Researcher: Which surface of the target, cyclic pyranopterin monophosphate synthase, does this minibinder cover?

The target sequence is MTNDRQSYRMIDVGGKAITRRVAVATGRIVMNAGTFAMVRDGTLPKGDPLRLAEVAGVLAAKKTPEIIPLCHPLGLDQVSVAFRLDETDCAVTAFCQASTAARTGVEMEALAGVNGALLTIWDLAKQVQADLAIERVRLLVKTGGKSGRYEHPDGIGELPEGFGP

The starting binder is GEWYRGRNYNVGKNYEYPLRRMFSAAVDLMAASTTLEESEIDNVMRKLDRARALGEISEATYQEFRRLIEEVRREWRRANQ

Modeller: It covers an exposed strand edge, the helix beside it and nearby loops. The binder's opening strand and loop pair with that edge, while its first helix lies against the target's helix. All structures here are computed, and each effect reflects how a prediction rates the interface, not a measurement.

Researcher: What happens with binder edits tyrosine 4 to leucine, asparagine 8 to leucine and serine 33 to aspartate?

Modeller: Tyr4 rests against target Leu50, Arg51, Glu54 and Phe83 and hydrogen-bonds to Glu54. Asn8 bonds to target Gln78 and Ser80, and Ser33 hardly reaches the target. The design comes out far behind the starting reference in the prediction. Neither leucine can make those side-chain hydrogen bonds, which probably outweighs Asp33's new salt bridge to target Lys46.

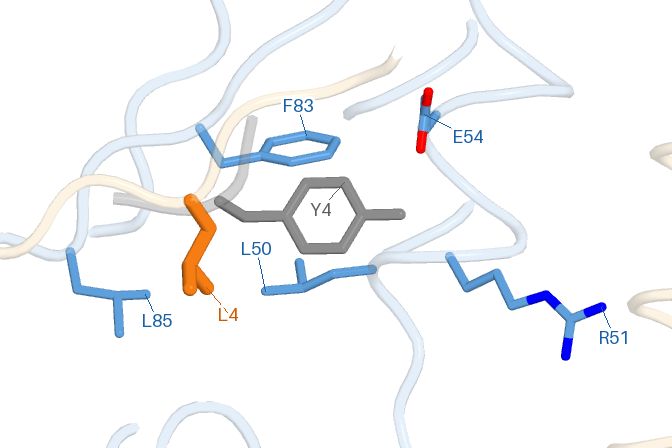
Tyrosine 4 to leucine near target Leu50, Glu54 and Phe83, with the old side chain gray, the new one orange and target residues blue. Here and below, any dashes link polar atoms that lie close in one sampled model; the description keeps to bonds found in a majority of the models.

Researcher: And tyrosine 9 to valine with leucine 19 to phenylalanine?

Modeller: Binder Tyr9 leans on target Val58 and pairs its backbone with target Val79, while Leu19 meets target Leu59. Predicted binding is much weaker. Phe19 still reaches Leu59, but Val9 loses its hold, and the binder's hydrogen bonds to target Glu54 disappear. Valine may be too short to anchor this loop.

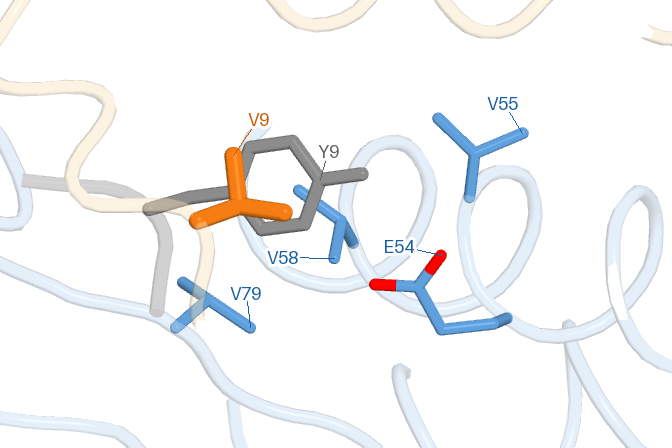
Tyrosine 9 to valine beside target Glu54, Val58 and Val79.

Researcher: How about asparagine 10 to arginine, serine 24 to glutamate and glutamate 56 to aspartate?

Modeller: Binder Asn10 and Ser24 only graze the target, and Glu56 forms a salt bridge with target Lys63. The design comes out level with the reference. Arg10 and Glu24 remain marginal, and the shorter Asp56 loses the bridge, suggesting that this charge pair matters little.

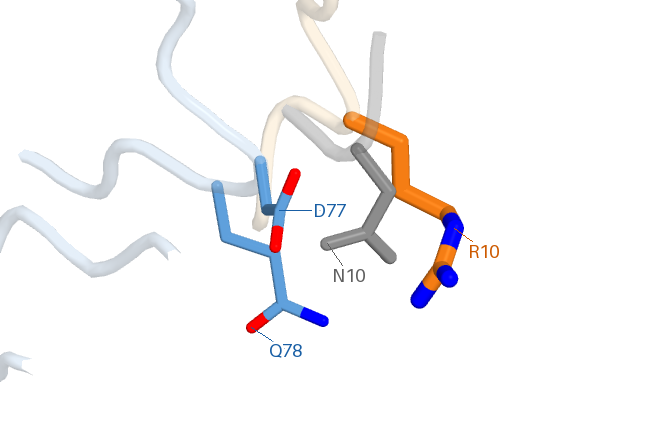
Asparagine 10 to arginine near target Asp77 and Gln78.

Researcher: What about glutamate 2 to alanine, tyrosine 4 to arginine and arginine 7 to proline?

Modeller: Binder Glu2 pairs with target Leu85, Tyr4 sits between the target's helix and strand, and Arg7's backbone bonds to target Glu54. This design falls behind in the prediction. Ala2 and Arg4 preserve the strand pairing, but Arg4 gives up target Arg51 and Glu54, and proline has no backbone NH to donate. Losing these links to Glu54 is a plausible cause.

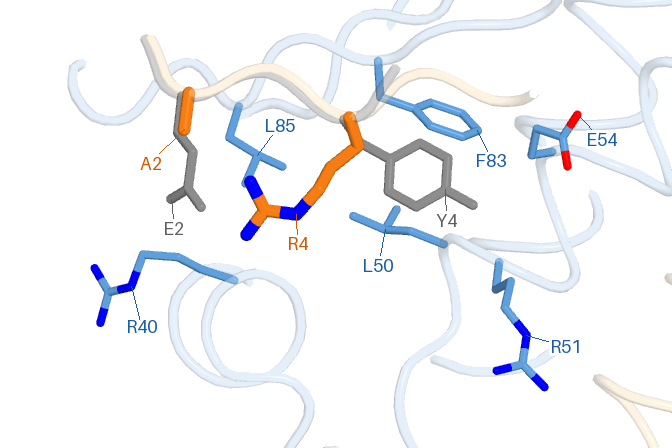
Tyrosine 4 to arginine and glutamate 2 to alanine near target Leu50, Glu54, Phe83 and Leu85.

Researcher: Suppose the edits are arginine 7 to glutamine and alanine 25 to isoleucine?

Modeller: Binder Arg7 has that backbone bond, and Ala25 lies against target Arg51 and Leu52. Predicted binding is essentially unchanged, so the reference stays. Gln7 keeps the bond and Ile25 keeps the same neighbours. Position 7 seems to contribute mainly its backbone, and position 25 apparently has room for more hydrophobic bulk.

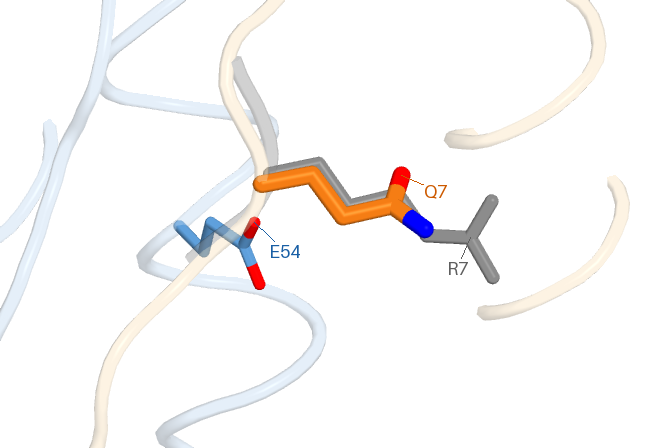
Arginine 7 to glutamine beside target Glu54.

Researcher: What do leucine 29 to asparagine and alanine 31 to valine do?

Modeller: Binder Leu29 touches target Gly47, Asp48 and Leu52, while Ala31 has no stable contact. The design comes out ahead in the prediction and becomes the reference, with both edits kept. Asn29 hydrogen-bonds to the backbone of target Lys46 and Asp48, and a small amide may suit that exposed loop better than leucine. Val31 stays off the interface, though an indirect contribution is possible.

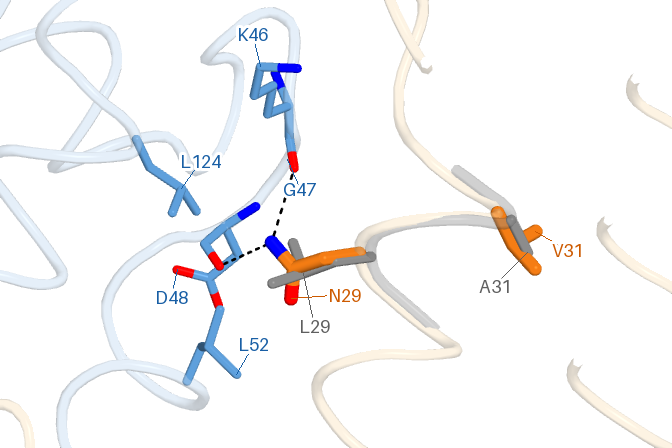
Leucine 29 to asparagine and alanine 31 to valine, with target Lys46, Gly47, Asp48 and Leu52.

Researcher: From there, what of glutamate 2 to lysine, arginine 21 to lysine and serine 33 to arginine?

Modeller: Binder Glu2 lies along target Leu85, Arg21 touches target Val55 and forms a salt bridge with target Glu54, and Ser33 skims the Lys46 loop. Predicted binding is far weaker. Lys2 retains only its backbone pairing, Lys21 loses the bridge, and Arg33 presses against target Lys46. Binder Asn29 and Thr34 also lose bonds to that loop, so the added positive charge may be unsettling it.

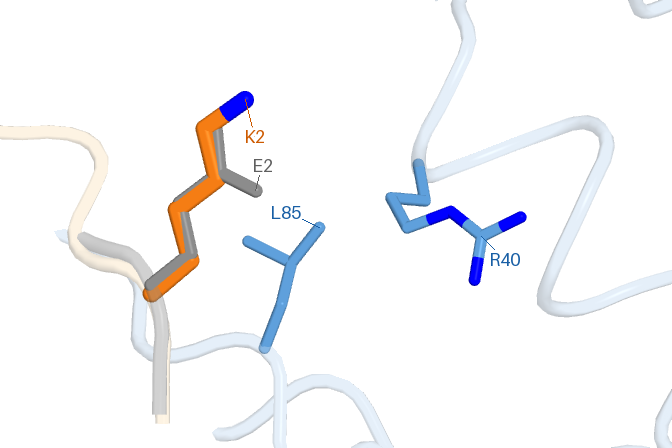
Glutamate 2 to lysine near target Arg40 and Leu85.

Researcher: And tryptophan 3 to aspartate together with tyrosine 4 to lysine?

Modeller: Binder Trp3 nestles among target Phe83, Arg84, Phe95 and the stretch from Glu158 to Pro160, while Tyr4 covers target Leu50 and Phe83. The prediction puts this design far behind, with no reliable placement of the binder. Replacing both rings with charges probably removes much of the strand's nonpolar grip.

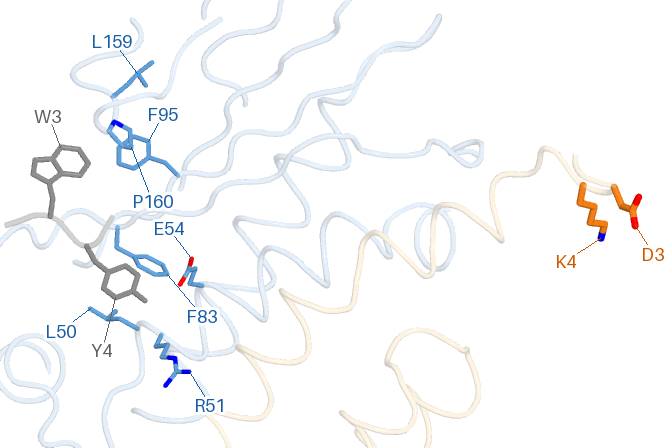
Tryptophan 3 to aspartate and tyrosine 4 to lysine, overlaid on the reference pose near target Leu50, Phe83, Phe95 and Pro160.

Researcher: What follows from tyrosine 4 to glutamate and tyrosine 9 to arginine?

Modeller: These binder rings meet the target's helix, Tyr4 around Leu50 and Glu54, and Tyr9 at Val58. Predicted binding is much weaker, and the binder's position is uncertain. Glu4 would plausibly repel target Glu54, and arginine may be a poor cover for Val58.

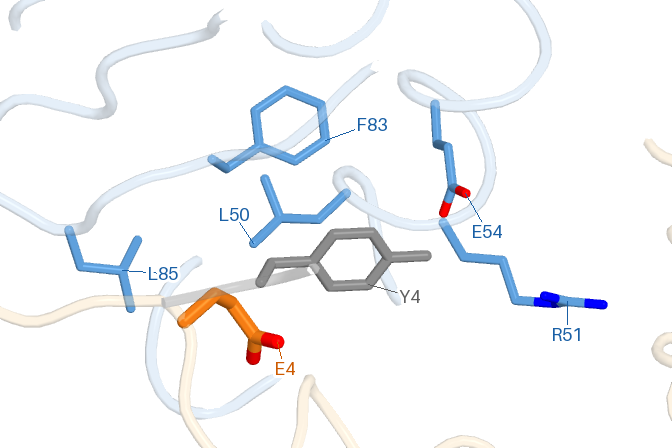
Tyrosine 4 to glutamate near target Leu50, Arg51, Glu54 and Phe83.

Researcher: How do glycine 1 to serine, proline 18 to valine and methionine 22 to phenylalanine fare?

Modeller: Binder Gly1 scarcely meets the target, Pro18 touches target Leu59, and Met22 lies on target Val55 and Leu59. The design comes out far ahead in the prediction, and all three edits enter the reference. Phe22 spans target Leu52, Val55 and Leu59, Val18 keeps Leu59, and Ser1 reaches target Arg84. Fuller coverage of the hydrophobic helix face is a likely reason, though the edits' shares cannot be separated.

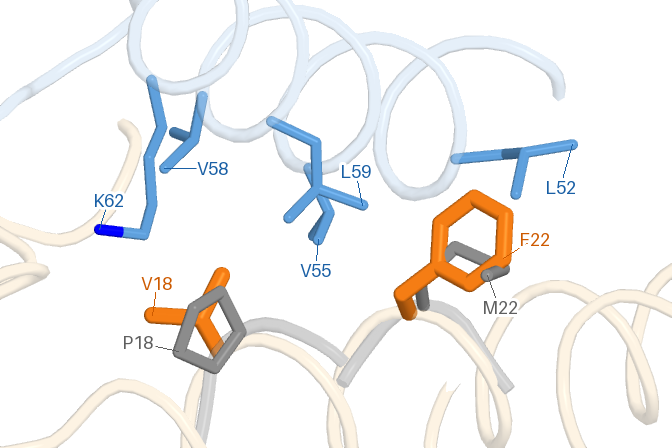
Methionine 22 to phenylalanine and proline 18 to valine along target Leu52, Val55 and Leu59.

Researcher: What about alanine 25 to aspartate with asparagine 29 to lysine?

Modeller: Binder Ala25 adjoins target Arg51 and Leu52, and Asn29 bonds to the target's loop backbone. Predicted binding is far weaker than the reference's. Asp25 gains a salt bridge to Arg51 but puts a charge against Leu52, where isoleucine is tolerated. Lys29 keeps the bond to target Asp48 and loses the one to Lys46. Either change could be costly.

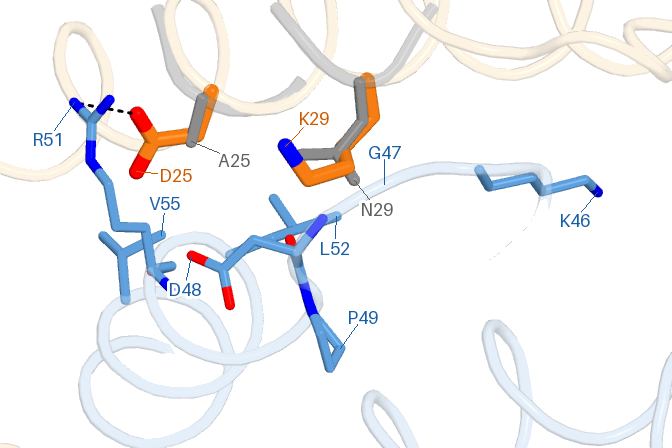
Asparagine 29 to lysine and alanine 25 to aspartate near target Lys46, Asp48, Arg51 and Leu52.

Researcher: And arginine 5 to lysine with tyrosine 9 to arginine?

Modeller: Binder Arg5 forms a salt bridge with target Glu161, and Tyr9 now rests on target Glu54 and Val58. This design lands far behind, and the prediction cannot settle on a bound arrangement. Because lysine preserves the charge at position 5, the missing ring is the likelier cause.

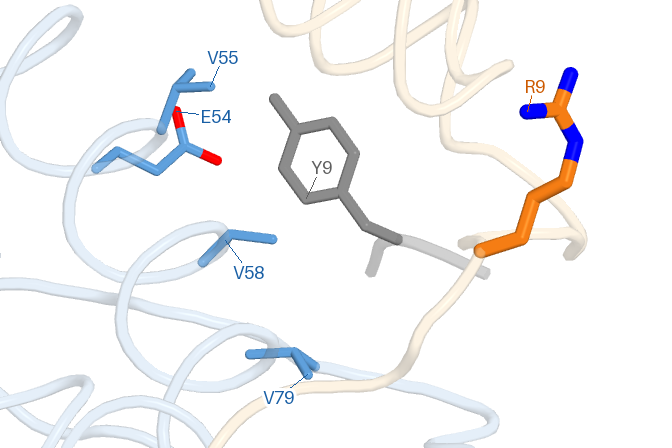
Tyrosine 9 to arginine, overlaid on the reference pose beside target Glu54, Val58 and Val79.

Researcher: What happens with tyrosine 4 to glutamate, aspartate 28 to glutamate and asparagine 29 to histidine?

Modeller: Binder Tyr4 bonds to target Glu54, Asp28 pairs with target Arg51, and Asn29 holds the Lys46 loop. Predicted binding is again much weaker. Glu28 keeps the salt bridge, but Glu4 loses target Arg51 and Glu54. His29 trades the bond to target Asp48 for contact with Gly47, Leu52 and Leu124. Tyr4's loss looks important, since every design replacing it falls behind, although always alongside other edits.

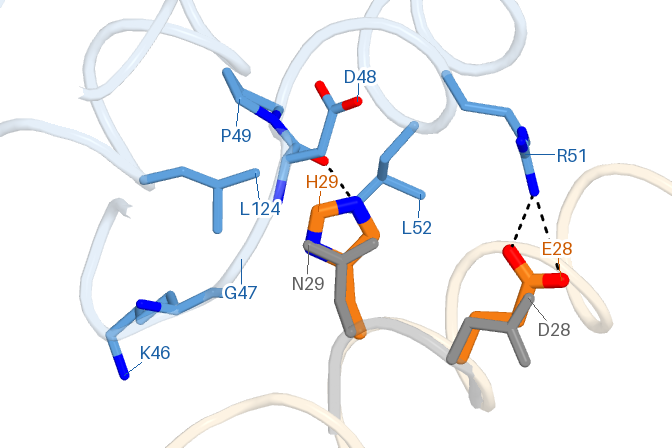
Asparagine 29 to histidine and aspartate 28 to glutamate near target Lys46, Asp48, Arg51 and Leu52.

Researcher: How about asparagine 8 to aspartate and tyrosine 9 to threonine?

Modeller: Binder Asn8 hydrogen-bonds to target Gln78 and Ser80, and Tyr9 covers target Val58. The design trails far behind in the prediction and has no dependable docking position. Aspartate lacks asparagine's hydrogen-bond donor, and threonine, like valine and arginine, offers no flat ring to lay against the helix. Both may loosen the binder's loop.

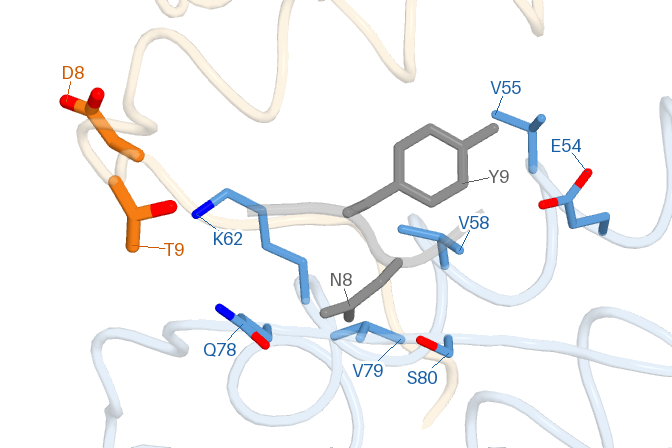
Tyrosine 9 to threonine and asparagine 8 to aspartate, overlaid on the reference pose near target Val58, Gln78 and Ser80.

Researcher: What do serine 1 to asparagine, tyrosine 15 to threonine and alanine 32 to methionine give?

Modeller: Binder Ser1 touches target Arg84, Tyr15 lies across target Leu59 and Lys62, and Ala32 brushes target Pro45 and Gly47. Predicted binding is substantially weaker. Asn1 adds a hydrogen bond to target Asp86 and Thr15 makes one to Lys62, while Met32 stays peripheral. These bonds apparently fail to compensate for the ring's lost contact with Leu59.

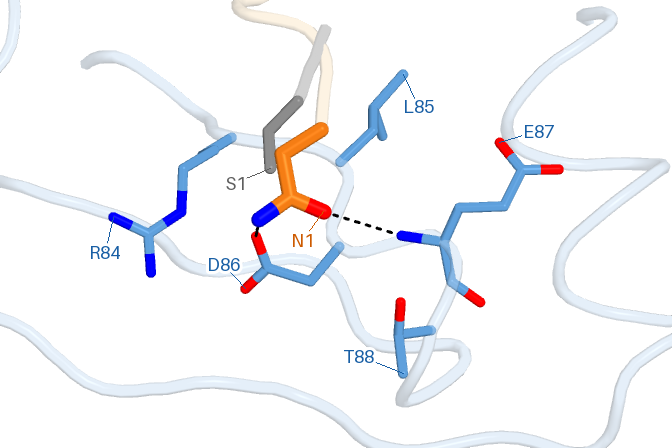
Serine 1 to asparagine near target Arg84, Leu85 and Asp86.

Researcher: And arginine 21 to glutamate, alanine 26 to glutamate and glutamate 40 to aspartate?

Modeller: Binder Arg21 rests on target Val55, Ala26 sits just off target Leu52, and Glu40 forms a salt bridge with target Lys46. The design comes out far behind, without a trustworthy predicted complex. Contacts therefore cannot explain the result, but the new acids would lie near target Glu54 and hydrophobic Leu52, both potentially unfavorable neighbours.

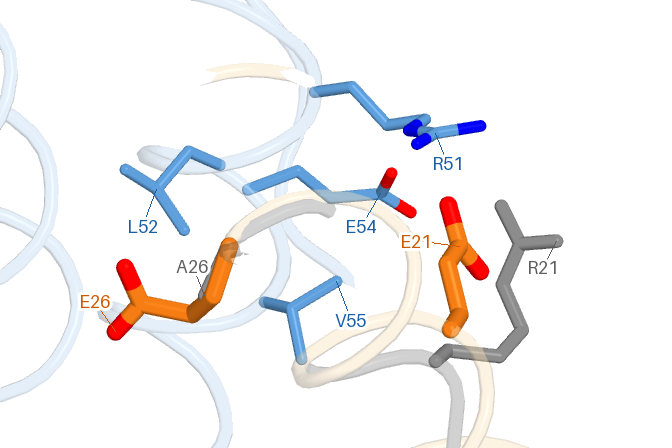
Arginine 21 to glutamate and alanine 26 to glutamate, overlaid on the reference pose near target Leu52, Glu54 and Val55.

Researcher: What about tyrosine 15 to glutamine, arginine 21 to leucine and threonine 34 to tryptophan?

Modeller: Binder Tyr15 covers target Leu59 and Lys62, Arg21 touches target Val55, and Thr34 pairs its backbone with target Pro45. Predicted binding is far weaker. Leu21 keeps Val55 and Trp34 adds contact with Pro45, but Gln15 has no lasting contact. As with threonine, losing the ring at position 15 is a plausible cause.

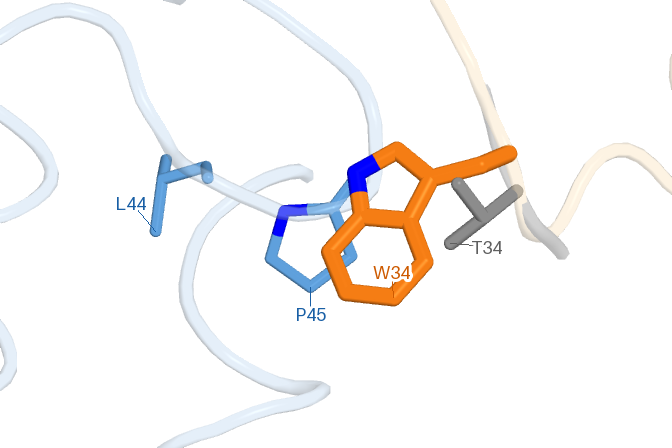
Threonine 34 to tryptophan beside target Leu44 and Pro45.

Researcher: Which design is best overall?

Modeller: It is the reference carrying Ser1, Val18, Phe22, Asn29 and Val31, which comes out far ahead of the start, with a confidently predicted interface.

Its sequence is SEWYRGRNYNVGKNYEYVLRRFFSAAVDNMVASTTLEESEIDNVMRKLDRARALGEISEATYQEFRRLIEEVRREWRRANQ

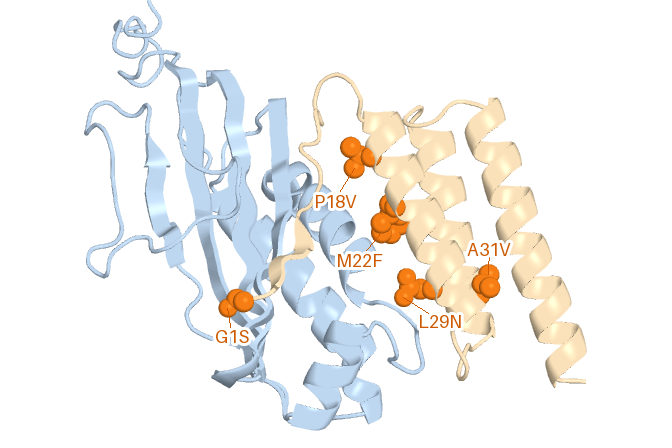
The final complex, with the target pale blue, the binder pale orange and side chains that differ from the start as orange spheres.

Researcher: So what does this target want from a binder?

Modeller: The predictions favor backbone pairing along the target's edge from Leu76 to Leu85, supported by binder aromatics: Trp3 near target Phe95, Tyr4 between Leu50 and Phe83 with a bond to Glu54, and Tyr9 on Val58. The target's Leu52, Val55 and Leu59 suit hydrophobic cover from binder Tyr15, Val18, Leu19 and Phe22. Polar partners belong around the rim, with binder Asn8 at target Gln78 and Ser80, Asn29 at the Lys46 loop, and Asp28 at Arg51. Every design replacing Arg21 falls behind too, for uncertain reasons.

Since the edits come in groups, individual roles remain inferences. Still, the predictions argue against shrinking or charging the aromatic anchors, putting proline at binder position 7, placing acids against the hydrophobic helix face, or trading nonpolar coverage for an extra salt bridge or hydrogen bond.